Student: The target is a peptidase C-terminal archaeal/bacterial domain-containing protein from Bacteroidota: MKSLLHSVLIVSMLVMFANTTQAQCNPEPFTSGCIPKLASGFNFLKSYKIDGQGGAKTKVEYSYVFTKGTQYMINVCATGETTDGIVISLYDSNRNKLVSSKINDQYISAIAYPCNTTGIYYIQYTFDESNQFCGGSALGFKR

The starting design is a 65-residue minibinder: NPPPTRAEAEEYVRIMLLSYLQVLARARKKGESRAVYENMMSWMSPRDQRMFRRRLRRYKRKYGQ

Predicted structure:
């Protein structure tokens, strides 16, 4: 009885470890697919993987140095017909929120930012009340 | 590059509008509204600028600025 219960607990632990090592998000198709979706005239700079780990992460964040006089675009691509579940927020070096892809109850698939101050910017992806935790993003520029 | 479809152009103008409104709100606190507006306009074709202005007026009517 106790030996069988101990064996069941060990097997359950192994199954849980196996499941946690299998990332359920494959961001590669979304990062690749987002590059050509940058608006006409924007040149590709960098792509970002967005893996919210099935909701275990409340946010995913990256940084990039933006240059004064350059226009930037950051898009998002995810499973489904819309990207409402993944919200982009751009912050300056002082952590002031500059632009979000969710405004009131409206969603856009990208944000644009005309940089007026050279510095480090934070690109943050959060997961709204949807089941979309896996996506990709492309950063582009226009001078 | 092929020209954007109508749907792509509409989405681009919508992205510019909704991004611009947020940038403009911050710029108003600093007295920089005109410079920010002119910078945003410089990135759009004359047609896209006209579409942007129409959508901006519609947005202001709906949300009171």
């Amino acid at each position: 009885m106790k030996s069988l219960l101990h064996s069941v607990l060990i097997v359950s632990m192994l199954v849980m470890f196996a499941n946690t090592t299998q990332a359920q998000c494959n961001p590669e198709p979304f990062t690749s697919g987002c590059i050509p979706k940058l608006a006409s005239g924007f040149n590709f700079l960098k792509s970002y993987k967005i893996d919210g780990q099935g909701g275990a992460k409340t946010k995913v964040e990256y940084s990039y140095v933006f240059t004064k006089g350059t226009q930037y675009m950051i898009n998002v691509c995810a499973t489904g017909e819309t990207t409402d579940g993944i919200v982009i927020s751009l912050y300056d070096s002082n952590r002031n929120k500059l632009v979000s892809s969710k405004i009131n109850d409206q969603y856009i698939s990208a944000i644009a930012y005309p940089c007026n101050t050279t510095g480090i910017y934070y690109i943050q992806y959060t997961f709204d009340e949807s089941n979309q935790f896996c996506g990709g993003s492309a950063l582009g520029f226009k001078r | 590059n092929p020209p954007p479809t109508r749907a792509e152009a509409e989405e681009y103008v919508r992205i510019m509008l909704l991004s611009y409104l947020q940038v403009l709100a911050r710029a108003r606190k600093k007295g920089e509204s005109r410079a920010v507006y002119e910078n945003m306009m410089s990135w759009m074709s004359p047609r896209d600028q006209r579409m942007f202005r129409r959508r901006l007026r519609r947005y202001k009517r709906k949300y009171g600025q």

Where do they meet?

Tutor: The binder's first helix lies across target strands that include Met73, Val99 and Ala110 to Tyr113, and reaches the loop holding Ile103 and Ile108. Its second helix meets target Gln71, Pro114 and Lys142. All structures and outcomes here are computed, not measured, so real binding may differ.

Student: How does Y63I stack up against the starting baseline?

Tutor: Roughly level in predicted binding. Binder Tyr63, on the third helix, only grazes target Gln106, and isoleucine finds no lasting contact, so there seems little to lose. Tyrosine stays.

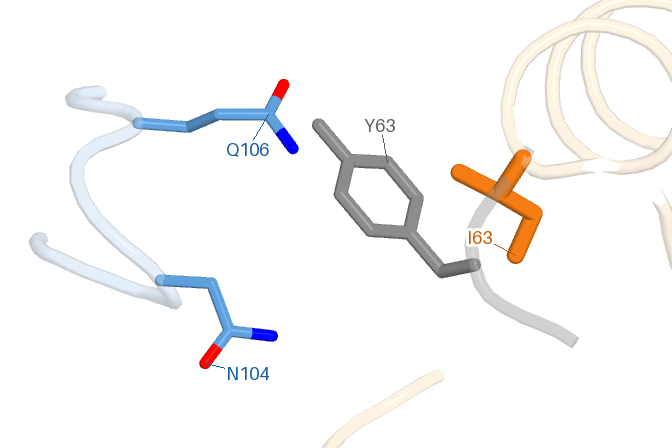
Y63I near target Asn104 and Gln106, with the old side chain gray, the new one orange and target residues blue. These views use one predicted model apiece and draw its polar contacts as dashes; the description keeps to bonds found in a majority of the models.

Student: How do E11R and N39D together look for binding?

Tutor: Promising: predicted binding improves, and both enter the baseline. On the first helix, binder Arg11 keeps glutamate's hydrogen bond to target Ser109 and adds one to the Lys37 backbone, plausibly through its longer reach. On the second, Asp39 loses asparagine's faint contact with target Pro114. Binder Tyr20 also engages target Gln71 and Pro114. Neither substitution can be credited alone.

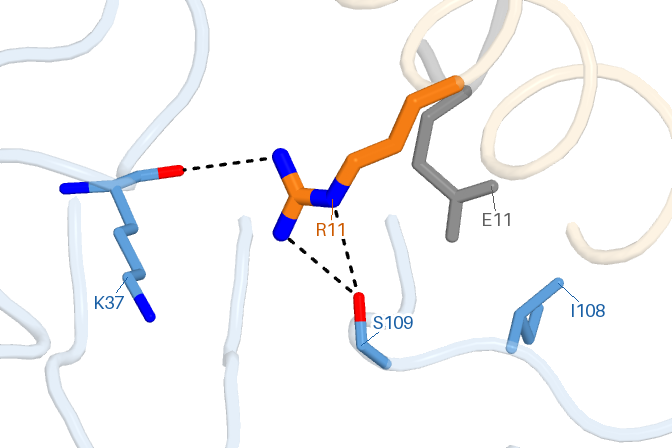
E11R with target Lys37, Ile108 and Ser109.

Student: True or false: W43F would outperform this baseline.

Tutor: False, they are predicted to tie. Binder Trp43, on the second helix, now rests against target Gly69 and Pro114. Phenylalanine keeps both and adds Thr70 and Gln71, so a smaller ring appears adequate. Tryptophan stays.

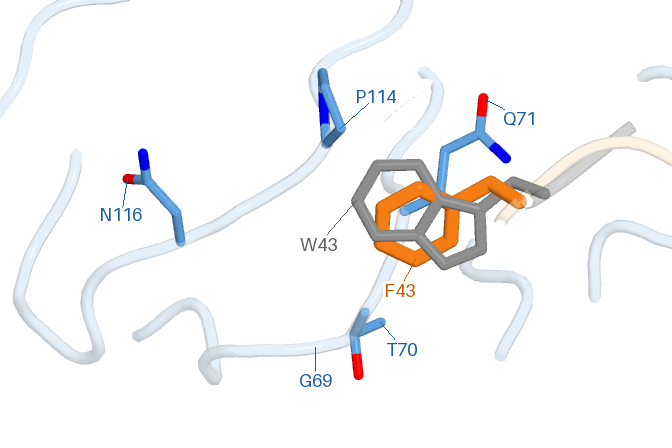
W43F with target Gly69, Thr70, Gln71 and Pro114.

Student: Is Y63H an upgrade or a downgrade?

Tutor: Neither; the prediction is a sideways move. Binder Tyr63 leans on target Gln106 in this baseline, whereas histidine merely brushes it. That contact apparently matters little, and the baseline stands.

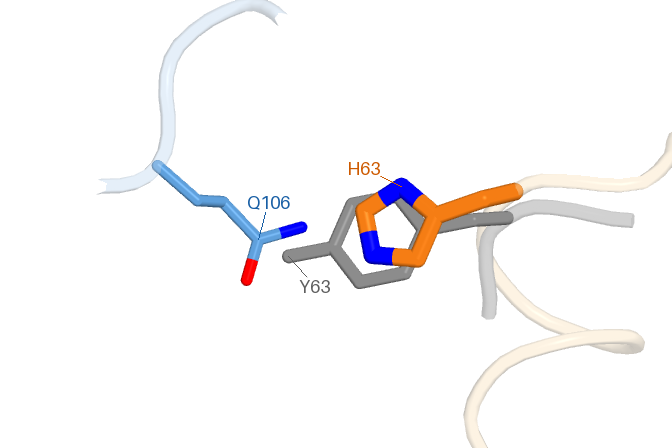
Y63H beside target Gln106.

Student: Might M40I be expected to bind more poorly?

Tutor: No; expected binding is similar. Methionine and branched isoleucine both just skim target Pro114 from the second helix, so the interface hardly changes. Isoleucine is not adopted.

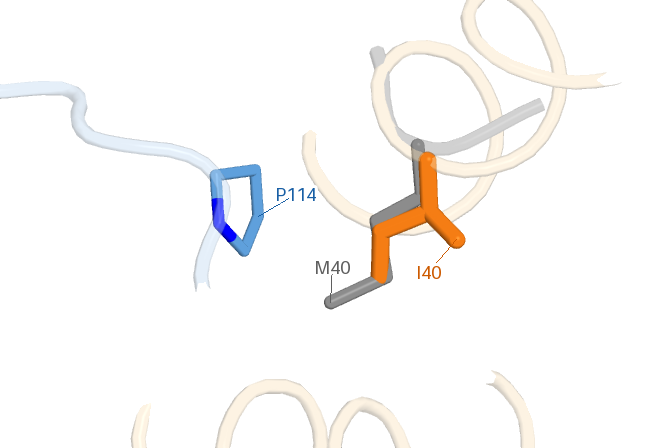
M40I beside target Pro114.

Student: Does combining I15F and M16L reduce affinity?

Tutor: Yes, predicted affinity falls, so both are dropped. Binder Ile15, on the first helix, sits against target Ala110 and Ile111; phenylalanine also reaches Ala39, Met73 and Ala112. However, binder Leu16 meets target Ala112 more loosely than methionine does, and binder Arg11 loses its hydrogen bonds. The ring may displace its neighbors, though either substitution could be responsible.

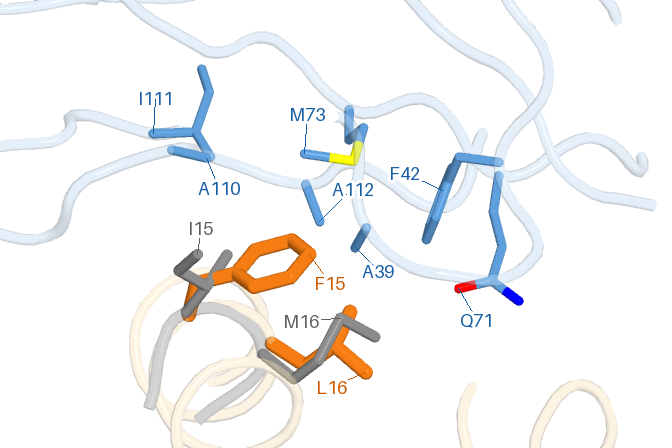
I15F and M16L with target Ala39, Met73, Ala110, Ile111 and Ala112.

Student: How does M16Q with R26K compare with the baseline?

Tutor: Behind it in predicted binding, so neither stays. In the first helix, polar Gln16 loosens methionine's contact with target Ala112. Binder Lys26 still touches target Leu98, but trades arginine's salt bridge with Asp92 for a hydrogen bond to the Lys97 backbone. Binder Arg14 also lets go of the target loop. The two substitutions' effects cannot be separated.

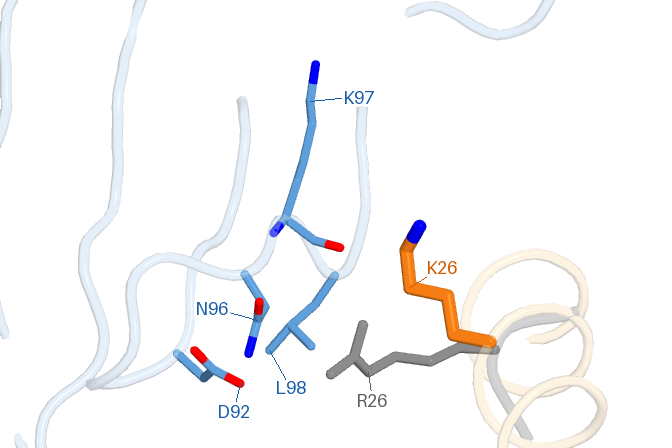
R26K with target Asp92, Asn96, Lys97 and Leu98.

Student: How does R14K look?

Tutor: Unremarkable, with modelled binding unchanged. Lysine preserves this first-helix position's packing against target Ile108 but lacks arginine's hydrogen bond to the Tyr107 backbone, suggesting that bond is dispensable. Arginine remains.

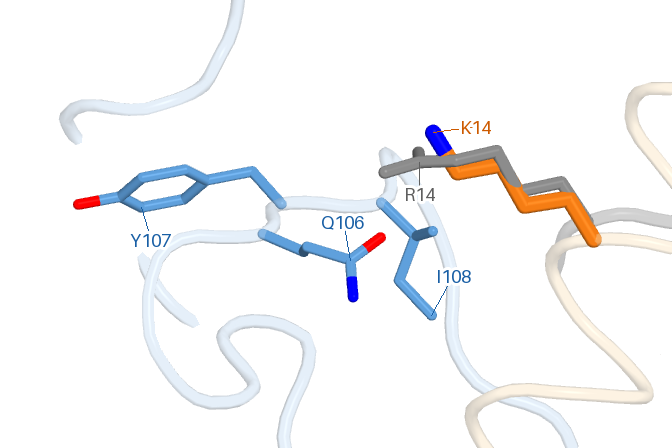
R14K with target Gln106, Tyr107 and Ile108.

Student: True or false: W43N would bind better than the baseline.

Tutor: False, it is predicted to underperform and is set aside. Small, polar asparagine gives up tryptophan's packing against target Gly69 and Pro114 and only grazes Gln71. Binder Arg11 also loses its bond to target Lys37. In this baseline, the cost may come from shedding contacts with nothing to replace them.

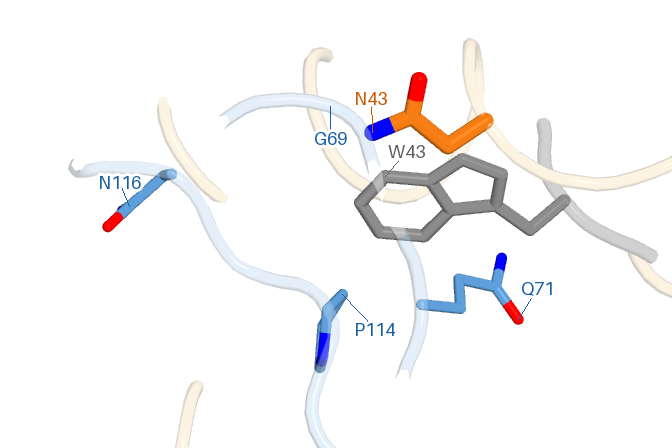
W43N with target Gly69, Gln71 and Pro114.

Student: Upgrade or downgrade for I15Y?

Tutor: A predicted downgrade, so isoleucine stays. Tyrosine keeps target Ala110, gains Ile108 and hydrogen-bonds to Ser109, but loses Ile111, while binder Arg11 again forfeits its hydrogen bonds. Both variants with a ring at position 15 share that loss, suggesting aromatic bulk fits poorly against this strand.

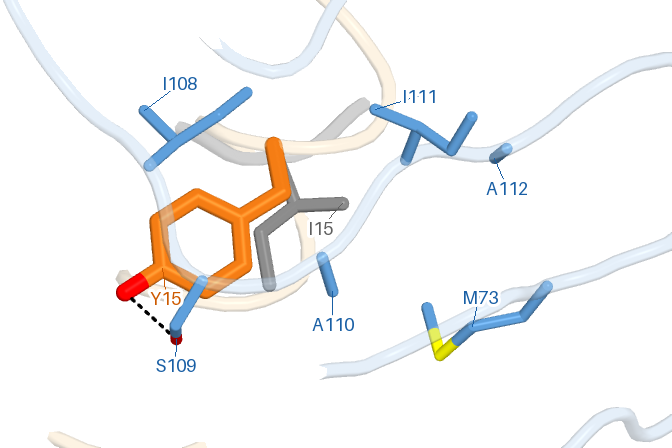
I15Y with target Ile108, Ser109, Ala110 and Ile111.

Student: Might Q22G with R26V bind more poorly?

Tutor: Yes, poorer binding is expected, and both are dropped. Binder Gln22, on the first helix, lies against target Val99 and Ile103 and hydrogen-bonds to the Ser100 backbone. Glycine surrenders nearly all of that and generally destabilizes helices. Binder Val26 loses arginine's salt bridge and packing, scarcely reaching target Lys97. Either could contribute.

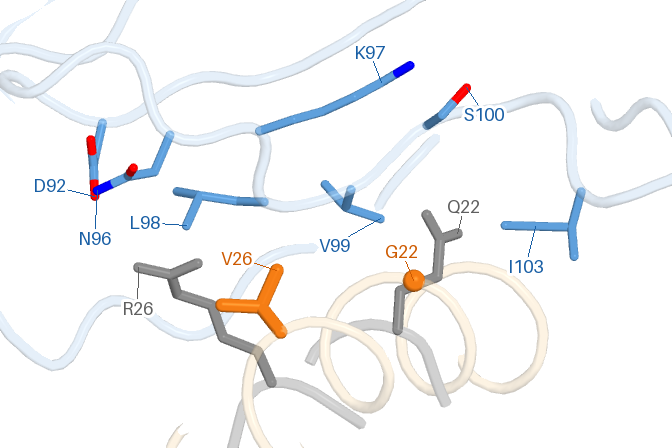
Q22G and R26V with target Asp92, Lys97, Val99, Ser100 and Ile103.

Student: Does S19A reduce affinity?

Tutor: No, it raises predicted affinity and joins the baseline. Binder Ser19, on the first helix, hydrogen-bonds to the target Ala112 backbone; alanine only lightly touches Ala112 and Val99. Binder Tyr20 loses its contacts too, but binder Pro4, Ile15 and Trp43 gain packing against target Ser40, Ala112 and Lys142, respectively. Alanine favors helices and has no hydroxyl to bury, which may let the binder settle better.

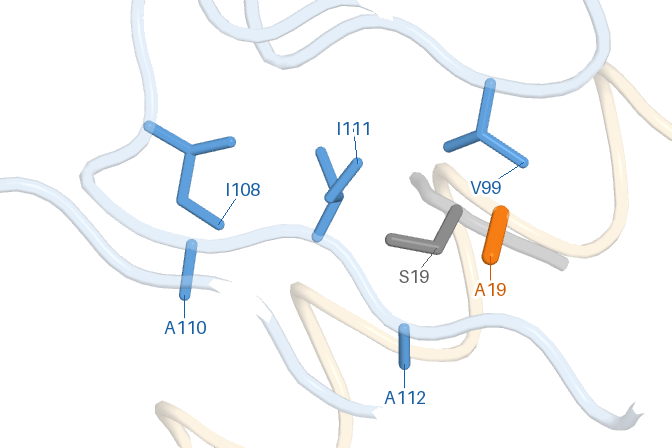
S19A with target Val99, Ile111 and Ala112.

Student: How does M40W stack up against that baseline?

Tutor: Ahead of it in predicted binding, so it is carried forward. Methionine now packs against target Pro114, as does tryptophan, whose broad ring may cover the proline better. Elsewhere, binder Ala19 settles onto target Val99 and binder Arg14 regains its bond to target Tyr107, though other contacts disappear.

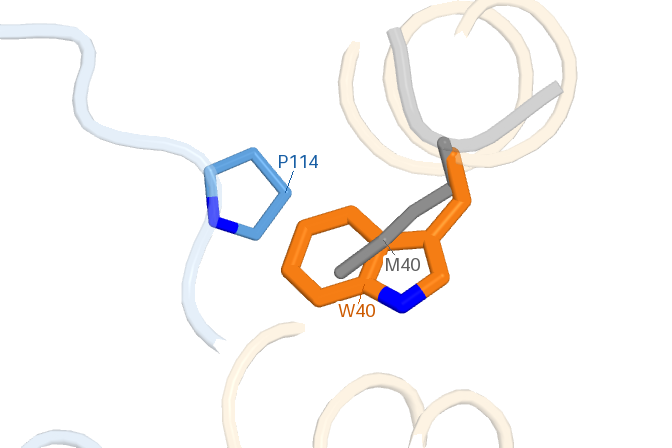
M40W beside target Pro114.

Student: How does D39H look for binding?

Tutor: Much the same, by prediction. Binder Asp39 now hydrogen-bonds to target Asn116. Histidine instead bonds to the Pro114 backbone and rests against both target residues. With hydrogen bonds also gained and lost elsewhere, it looks like an even exchange. Aspartate stays.

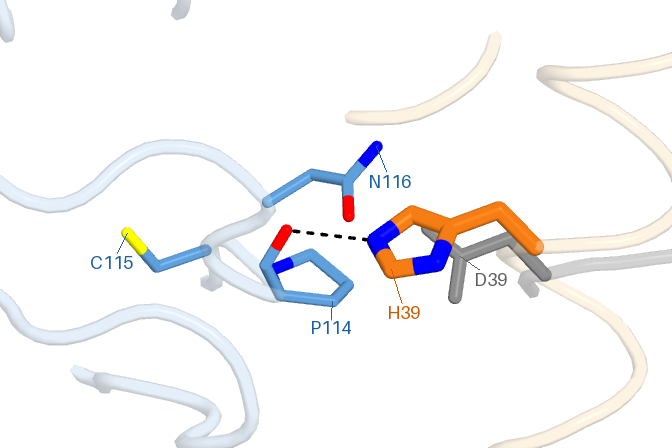
D39H with target Pro114, Cys115 and Asn116.

Student: True or false: R26M would outperform the baseline.

Tutor: False, a tie is expected. Here binder Arg26 hydrogen-bonds to the target Lys97 backbone, while methionine lies against Leu98. A long nonpolar chain apparently serves as well as a charged one. Arginine is retained.

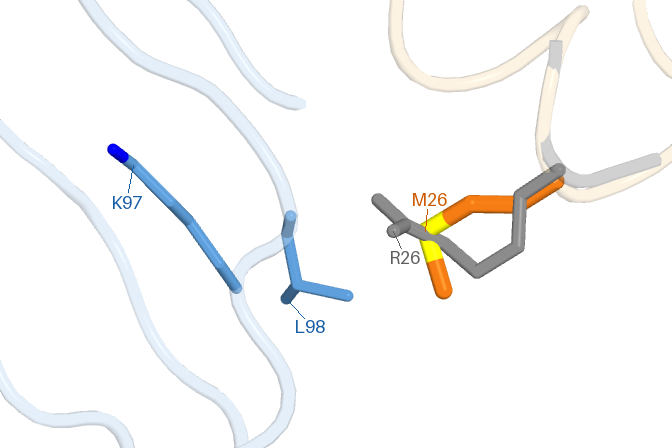
R26M with target Lys97 and Leu98.

Student: Is K62N an upgrade or a downgrade?

Tutor: Neither, in the predictions. Lysine and asparagine both lack a stable target contact at this third-helix position, which probably explains the tie. Lysine stays.

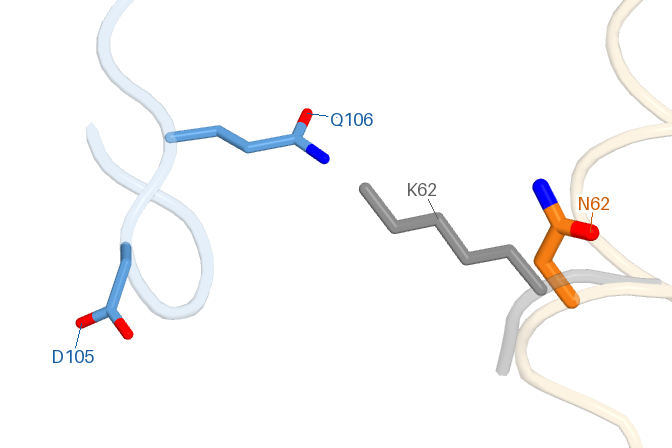
K62N near target Asp105 and Gln106.

Student: Might W43S be expected to bind more poorly?

Tutor: No; predicted binding is similar, and the baseline stands. Binder Trp43 now spans target Gly69 to Gln71, Pro114, Lys142 and Arg143. Serine keeps the Pro114 packing and bonds to Gln71 through its own backbone. Binder Trp40, absent when asparagine occupies position 43, gains target Tyr113 and might compensate, but the contacts do not fully explain the tie.

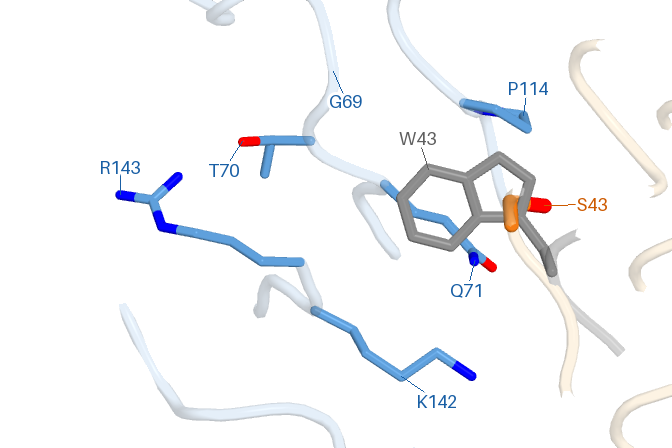
W43S with target Gly69, Gln71, Pro114, Lys142 and Arg143.

Student: Does Y63R reduce affinity?

Tutor: No, computed affinity holds steady. Binder Tyr63 only brushes target Asp105 and Gln106, and arginine forms no lasting contact despite the nearby negative charge. It is not adopted.

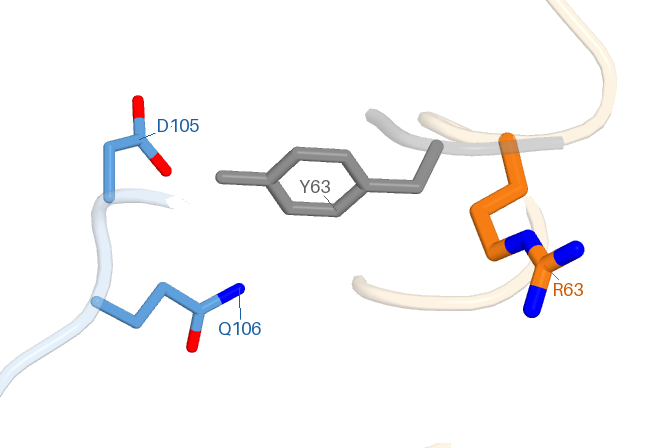
Y63R near target Asp105 and Gln106.

Student: Which design comes out best overall?

Tutor: The one carrying E11R, S19A, N39D and M40W, predicted to bind far better than the start, with a confidently modelled interface: NPPPTRAEAERYVRIMLLAYLQVLARARKKGESRAVYEDWMSWMSPRDQRMFRRRLRRYKRKYGQ

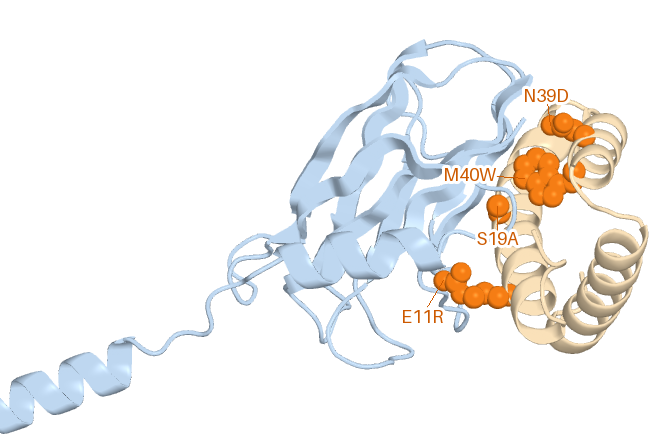
The final complex, with the target pale blue, the binder pale orange and the E11R, S19A, N39D and M40W side chains as orange spheres.

Student: So what does this target want from a binder?

Tutor: The predictions favor a first helix with compact nonpolar side chains at its center: Ile15 against target Met73, Ile108 and Ala110 to Ala112, and Ala19 against target Val99. Binder Tyr12, Leu18 and Val23 extend that surface, though no variant tests them. Around it, they favor binder Arg11 bonding to target Ser109, Met16 for packing, and Gln22 bonding to the target Ser100 backbone, with evidence only from paired substitutions.

On the second helix, they favor a large aromatic at binder position 40, over target Pro114. Binder Trp43 makes broad contacts, yet phenylalanine and serine each match it in their own baselines. Binder positions 14, 26, 39, 62 and 63 tolerate the single substitutions tried.

The predictions argue against aromatic rings at 15, asparagine at 43, and stripping the long side chains from 22 and 26 together. They also caution against valuing a hydrogen bond for its own sake: binder Tyr15 adds one and fares worse, while Ala19 gives one up and fares better.